User: The target is a GNAT family acetyltransferase from Pseudomonadota, and the binder is a 93-residue minibinder.

Target: MSQNNGLVFRRAETADDFQKIFELQNQNTVAALSKNDLKEGFLSGSFTLEQLRAVNDNICIMSCFAGWDLCGYHVASTPEFNKTSPLLMQMMQQCNKINYKGKTLSEYDCFIAGPTCIAKEYRGQNIYPQLIASSFDFLKNTRNLARLRLSFASELNPRSLNAQQKNGCEIIGEFEFNAHKFMLLCLDLEDI

Starting binder: MTREERLDAALALAEQVFIPFPDDEELDDEEERIAIRYVSRVIAEELDLDEDELLEAVRRHRREARREGAASDVLSILRSAREAAEELLEAED

Structure prediction before any mutation:
Amino acid sequence: MSQNNGLVFRRAETADDFQKIFELQNQNTVAALSKNDLKEGFLSGSFTLEQLRAVNDNICIMSCFAGWDLCGYHVASTPEFNKTSPLLMQMMQQCNKINYKGKTLSEYDCFIAGPTCIAKEYRGQNIYPQLIASSFDFLKNTRNLARLRLSFASELNPRSLNAQQKNGCEIIGEFEFNAHKFMLLCLDLEDI
Amino acid sequence: MTREERLDAALALAEQVFIPFPDDEELDDEEERIAIRYVSRVIAEELDLDEDELLEAVRRHRREARREGAASDVLSILRSAREAAEELLEAED
Repeated sequence: MSQNNGLVFRRAETADDFQKIFELQNQNTVAALSKNDLKEGFLSGSFTLEQLRAVNDNICIMSCFAGWDLCGYHVASTPEFNKTSPLLMQMMQQCNKINYKGKTLSEYDCFIAGPTCIAKEYRGQNIYPQLIASSFDFLKNTRNLARLRLSFASELNPRSLNAQQKNGCEIIGEFEFNAHKFMLLCLDLEDI
Repeated sequence: MTREERLDAALALAEQVFIPFPDDEELDDEEERIAIRYVSRVIAEELDLDEDELLEAVRRHRREARREGAASDVLSILRSAREAAEELLEAED
């Protein structure tokens, strides 16, 4: 696991790690606004503690720590893990229709990127790309299971679209969910 | 679905439309105005509310929140939108 500027990037492992991830999530997503416990199938990518453990077992939750402080995290999961998300199911159905480098997207081993969260006090320190790079190292060195990173952003969200493209993602298609258009983004791990 | 579940689902969709880049949280004035409009549209469609009525309610709640020190970010806008939607849903009984 690489360390930069006193930061440690590693996969979530302990119960304490998952508790810290859960708390950071709940301070920074719509989970903070809900009066109900989270359930599977939420569009926001908010997880219960049990779901955080499960997604980490599926592929990983890559985390960044400064000492005891959780600075941020990034989730990677398989399409099958996300079969209860209506938005992601719609995205994956569109993958059957998109050609990428001579094959349909469904013919590739893909993982779904996100959610990502960085604590306010640690933003602007280049943690986002290091979380992504650490997750790639895990995928390549430990599991060797995926070729394509898939993500999305609404057509109405130019900040996210621009940032992902600046980090190497390519818009390769689009899909609709509940009458809202999302752009499908792809990063080929062979290009890194 | 209960009212709370409908609200949660509508807010989750609006968040997916407007989730910020993780390293960036604050909106300038133009971005906030645009986010308020589109968040209101998304939520009104999901809850079968009048879009203009919801937008005006979101603006009222947003002005009050900003006077109380709320940040200019998507989560704070979603909080005001939830309060506005609750107000309109309660008025419908």

Where do they meet?

Advisor: The binder's first helix lies against target residues T29, V30, L43 and a largely aromatic patch around F177 and H180. The acidic loop that follows runs past the target's R123, Y128 and R159. Every structure and outcome here is computed by a predictive model, and none is measured.

User: Each candidate is compared with the parent sequence, the best design so far. What does D23→E do?

Advisor: It ranks about the same, so the parent stays. In the binder's loop, D23 hydrogen-bonds to the target backbone at G124. The longer glutamate also reaches the backbone of N126, I127 and Y128, but contacts with target I118 and L43 disappear, perhaps cancelling the gain.

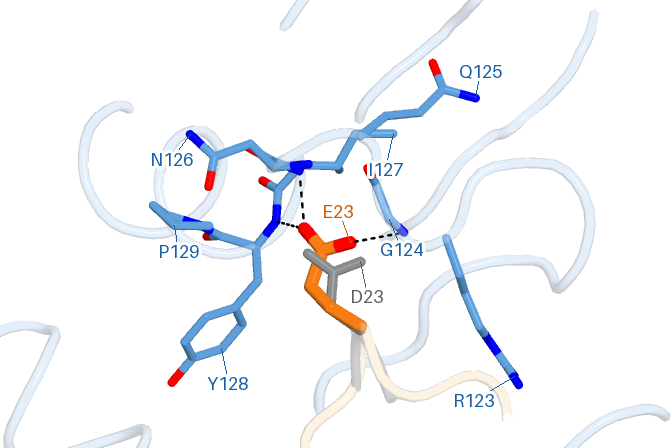
D23→E near target G124 and N126 to Y128, with the old side chain gray, the new one orange and target residues blue. The close-ups each come from a single predicted structure, whose polar contacts are dashed; the text follows the consensus of the predictions, so the two can differ.

User: What about E15→T with D28→H?

Advisor: The pair is disfavored by the calculation. E15, in the first helix, rests against target T29 and V30 and bonds to the V30 backbone, whereas the shorter threonine only grazes V30. Loop position 28 hardly meets the target in either form, so lost reach at 15 is the likelier cause.

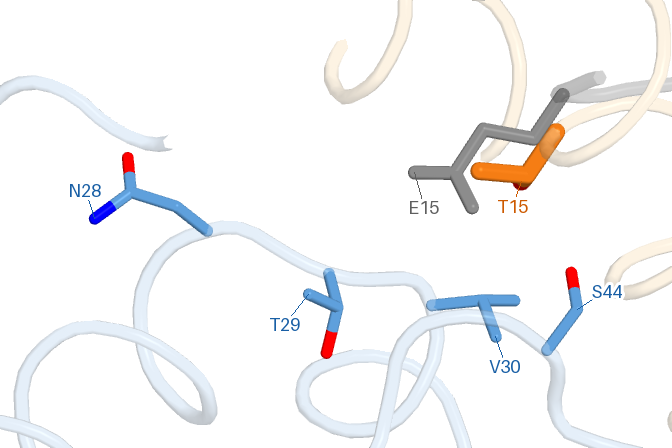
E15→T beside target N28, T29 and V30.

User: And V17→Q with E25→R?

Advisor: This candidate ranks far worse, and the model cannot place it reliably. In the parent, V17 sits against target S154 and H180, while E25 forms a salt bridge with target R123. A longer, polar side chain may not fit at 17, and arginine at 25 could repel R123.

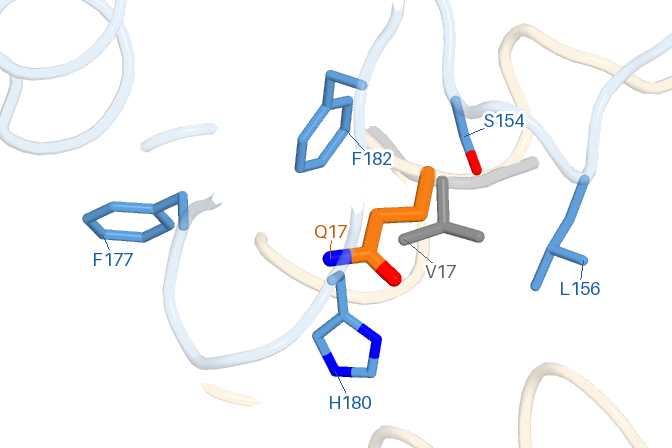
V17→Q laid onto the parent's pose, near target S154, L156 and H180.

User: How does F21→G with V42→L fare?

Advisor: The prediction is essentially unchanged, and neither substitution is kept. Glycine gives up the loop's ring contacts with target Y128 and A163. In the second helix, position 42 leaves target H180 while the binder's Y38 settles against it, possibly compensating.

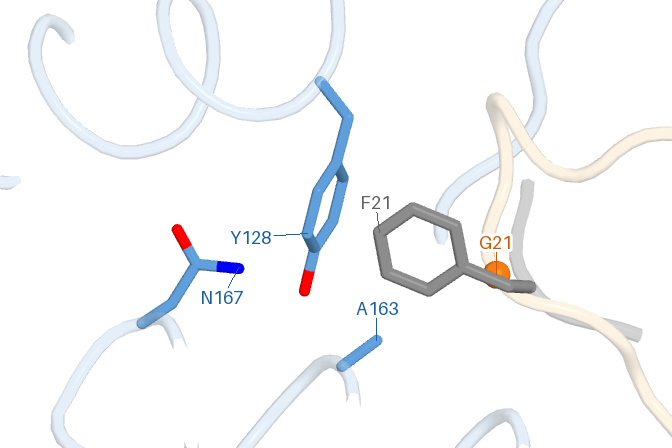
F21→G near target Y128 and A163.

User: Suppose the loop takes D24→G and E25→M.

Advisor: The predicted effect is negative. D24 loses its salt bridge to target R159, and E25 its bridge to R123. Methionine lies against R159 but cannot pair with its charge, which suggests that these arginines prefer acidic partners.

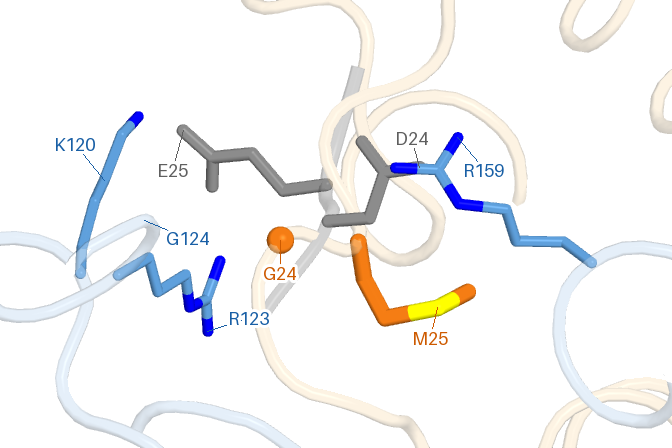
D24→G and E25→M near target R123 and R159.

User: What happens with V17→Q and D73→I?

Advisor: It is far less likely to bind, by the model, and no dependable arrangement emerges. The binder's loop residue D73 only skims target K120 in the parent. Both candidates carrying V17→Q fall sharply, which points to that substitution, although it is never tested alone.

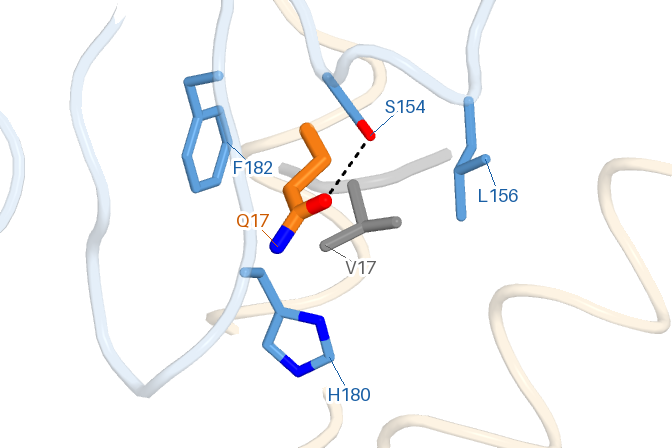
V17→Q among target S154, L156, H180 and F182.

User: And D23→F with L75→I?

Advisor: That ranks worse. Phenylalanine cannot make aspartate's hydrogen bond to target G124, and it also leaves I118 and Y128. In the fourth helix, isoleucine keeps leucine's contacts with target N28, T29 and L33, so suspicion falls on position 23.

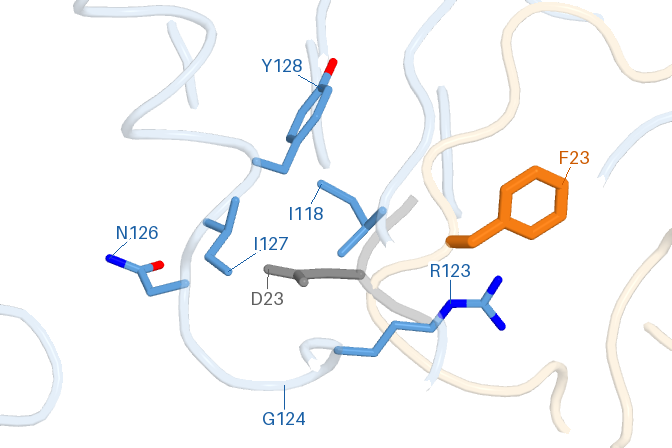
D23→F near target I118, R123, G124 and Y128.

User: What of P22→H with D24→Y?

Advisor: The calculation disfavors it. P22 nestles against target T116, I118 and Y128, with its backbone bonded to R123, while histidine makes only glancing contact. Tyrosine reaches I118 but forfeits the salt bridge to R159. Proline's rigidity may help shape this loop, though the effects are not separated.

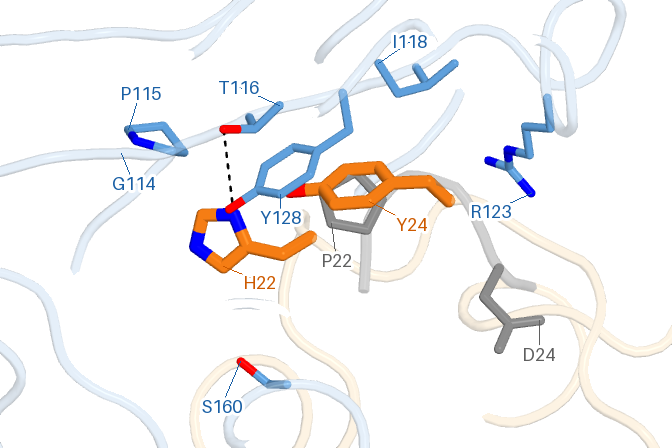
P22→H and D24→Y near target T116, I118 and Y128.

User: What does F21→G do alone?

Advisor: It is expected to be a weaker binder. The contacts with target Y128 and A163 vanish, and the binder's F18 loses touch with target L156. The earlier pairing with V42→L was neutral, so that substitution may have offset the cost.

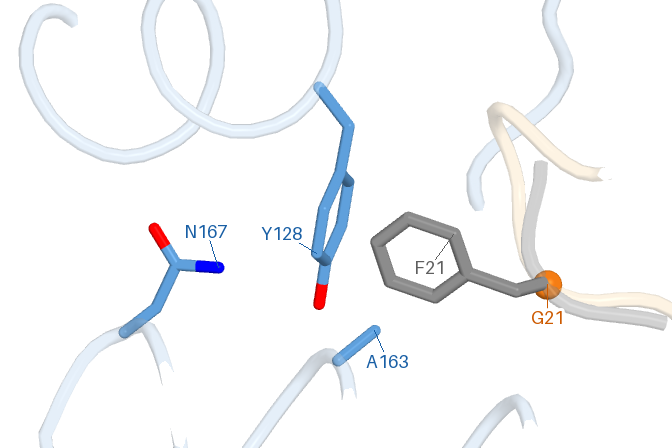
F21→G beside target Y128, A163 and N167.

User: How about E15→Q with Q16→I?

Advisor: The predicted effect is positive, and this becomes the parent sequence. Q15 keeps the contacts with target T29 and V30 and adds a hydrogen bond to the N28 backbone, plausibly because its amide can donate one. I16 gives up a bond to the backbone of target S44 but reaches F152 and F182, a nonpolar surface suited to isoleucine. Either or both could supply the gain.

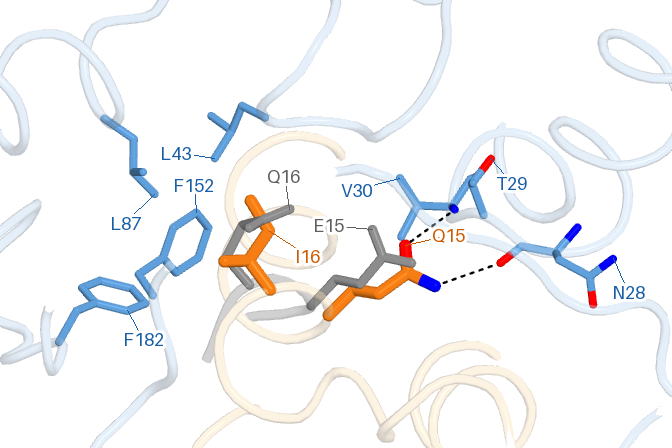
E15→Q and Q16→I with target N28, V30, F152 and F182.

User: And E4→W with F21→W?

Advisor: The ranking holds level, so neither is carried forward. W21 retains the contacts with target Y128 and A163 and adds Q164, while W4, early in the first helix, loses glutamate's hydrogen bond to target N36. These may balance, or both may matter little.

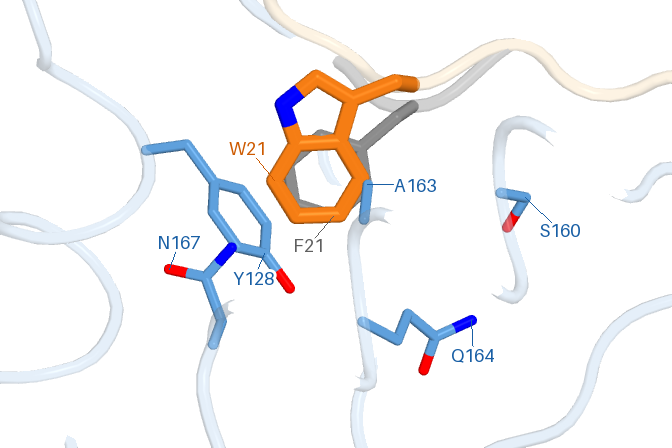
F21→W near target Y128, A163 and Q164.

User: What about D23→G?

Advisor: By the model, it is less likely to bind. In this parent, D23 hydrogen-bonds to the target backbone at I127 and Y128. Glycine offers only a backbone bond to R123, so the missing side chain, or added loop flexibility, probably explains the drop.

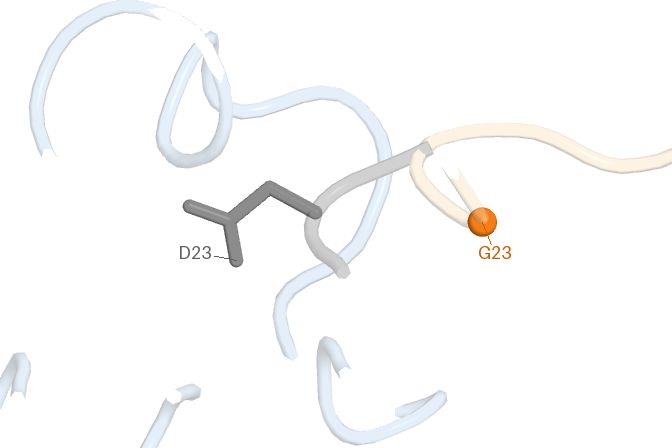
D23→G, with the old binder laid onto the new pose.

User: How do F21→K and E25→K fare together?

Advisor: They rank worse. K21 still touches target A163 but loses Y128, and position 25 has no lasting contact before or after. Added positive charge near target R123 and R159 is a plausible reason.

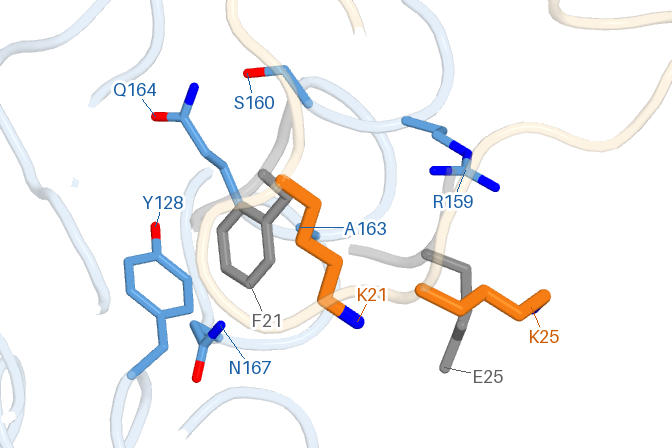
F21→K and E25→K near target Y128, R159 and A163.

User: What does L13→F do?

Advisor: It is favored by the calculation and joins the parent sequence. In the first helix, leucine touches only target F177, whereas phenylalanine also meets N178, H180 and F182. The larger ring appears to fill this aromatic patch better. The binder's Y38 also gains a hydrogen bond to H180, although I16 loses target L87 and V17 loses F182.

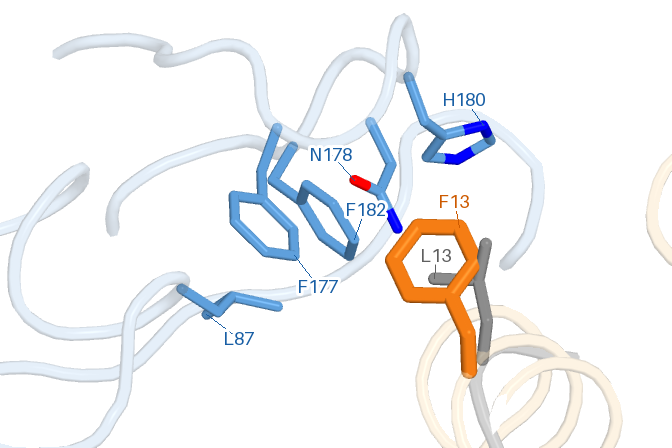
L13→F beside target F177, N178, H180 and F182.

User: And F21→E with D23→E?

Advisor: This is expected to be a stronger binder, and both substitutions are kept. E21 trades target Y128 for R159, where a negative charge should be welcome, and stays against A163. E23 bonds to the target backbone at G124, I127 and Y128, where this parent's aspartate reaches only G124. D23→E alone was neutral in an earlier parent, so the credit cannot be assigned cleanly.

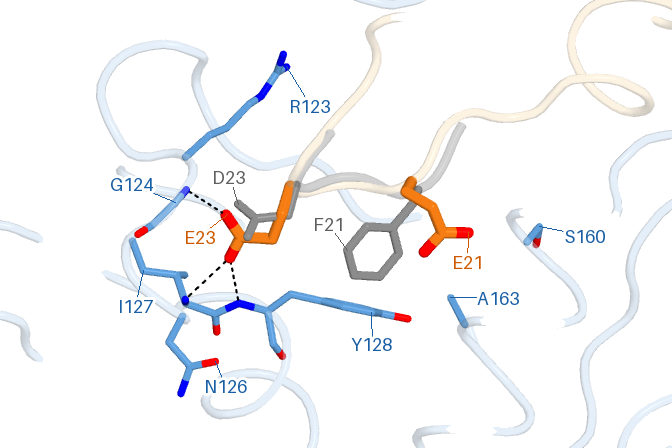
F21→E and D23→E near target G124, I127, Y128 and A163.

User: What about L27→E with R82→Q?

Advisor: The predicted effect is strongly negative. Loop position 27 only brushes target R159 either way, and Q82, in the fourth helix, gains a bond to the backbone of target L33, so the local contacts do not explain it. Elsewhere, E25 loses its salt bridge to R123, E26 its backbone bond to R159, and V17 its contact with H180, perhaps because the loop shifts.

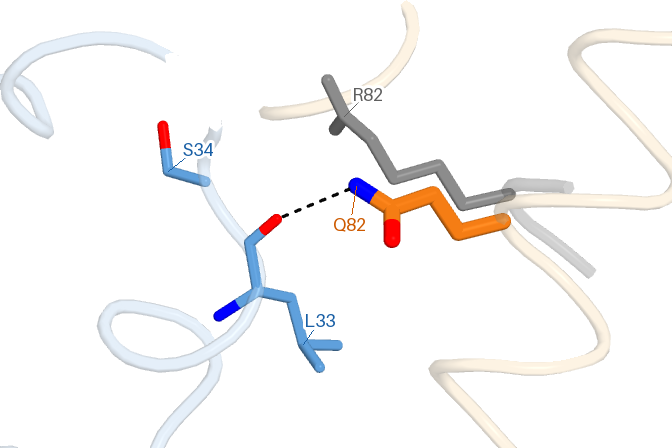
R82→Q beside target L33 and S34.

User: Which design is best overall?

Advisor: The one carrying L13→F, E15→Q, Q16→I, F21→E and D23→E. It ranks far better than the start, with a confidently predicted interface.

Final binder: MTREERLDAALAFAQIVFIPEPEDEELDDEEERIAIRYVSRVIAEELDLDEDELLEAVRRHRREARREGAASDVLSILRSAREAAEELLEAED

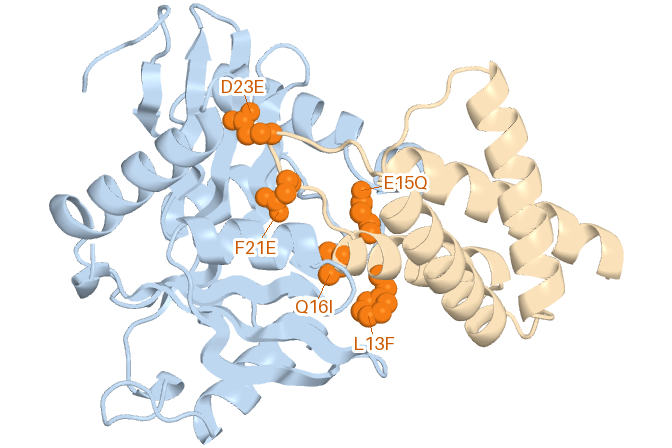
The final complex, with the target pale blue, the binder pale orange and the substituted side chains as orange spheres.

User: So what does this target want from a binder?

Advisor: The predictions favor a nonpolar face on the first helix: an aromatic ring at 13 against target F177, H180 and F182, isoleucine at 16 against F152 and F182, and compact valine at 17. Alongside, position 15 suits a long polar side chain that reaches the target backbone at N28 and V30.

In the loop, they favor proline at 22 and a carboxylate at 23 to accept hydrogen bonds from the target backbone between G124 and Y128. Acidic residues at 24 and 25 complement target R159 and R123, while position 21 accommodates an aromatic ring or, together with E23, glutamate.

They argue against glycine at 23, or at 21 on its own. Less certainly, since these come from paired substitutions, they disfavor glutamine at 17, a short side chain at 15, aromatic rings at 22 to 24, positive charge in the loop, and L27→E with R82→Q. Acidic side chains seem to help where they meet a specific partner on the target.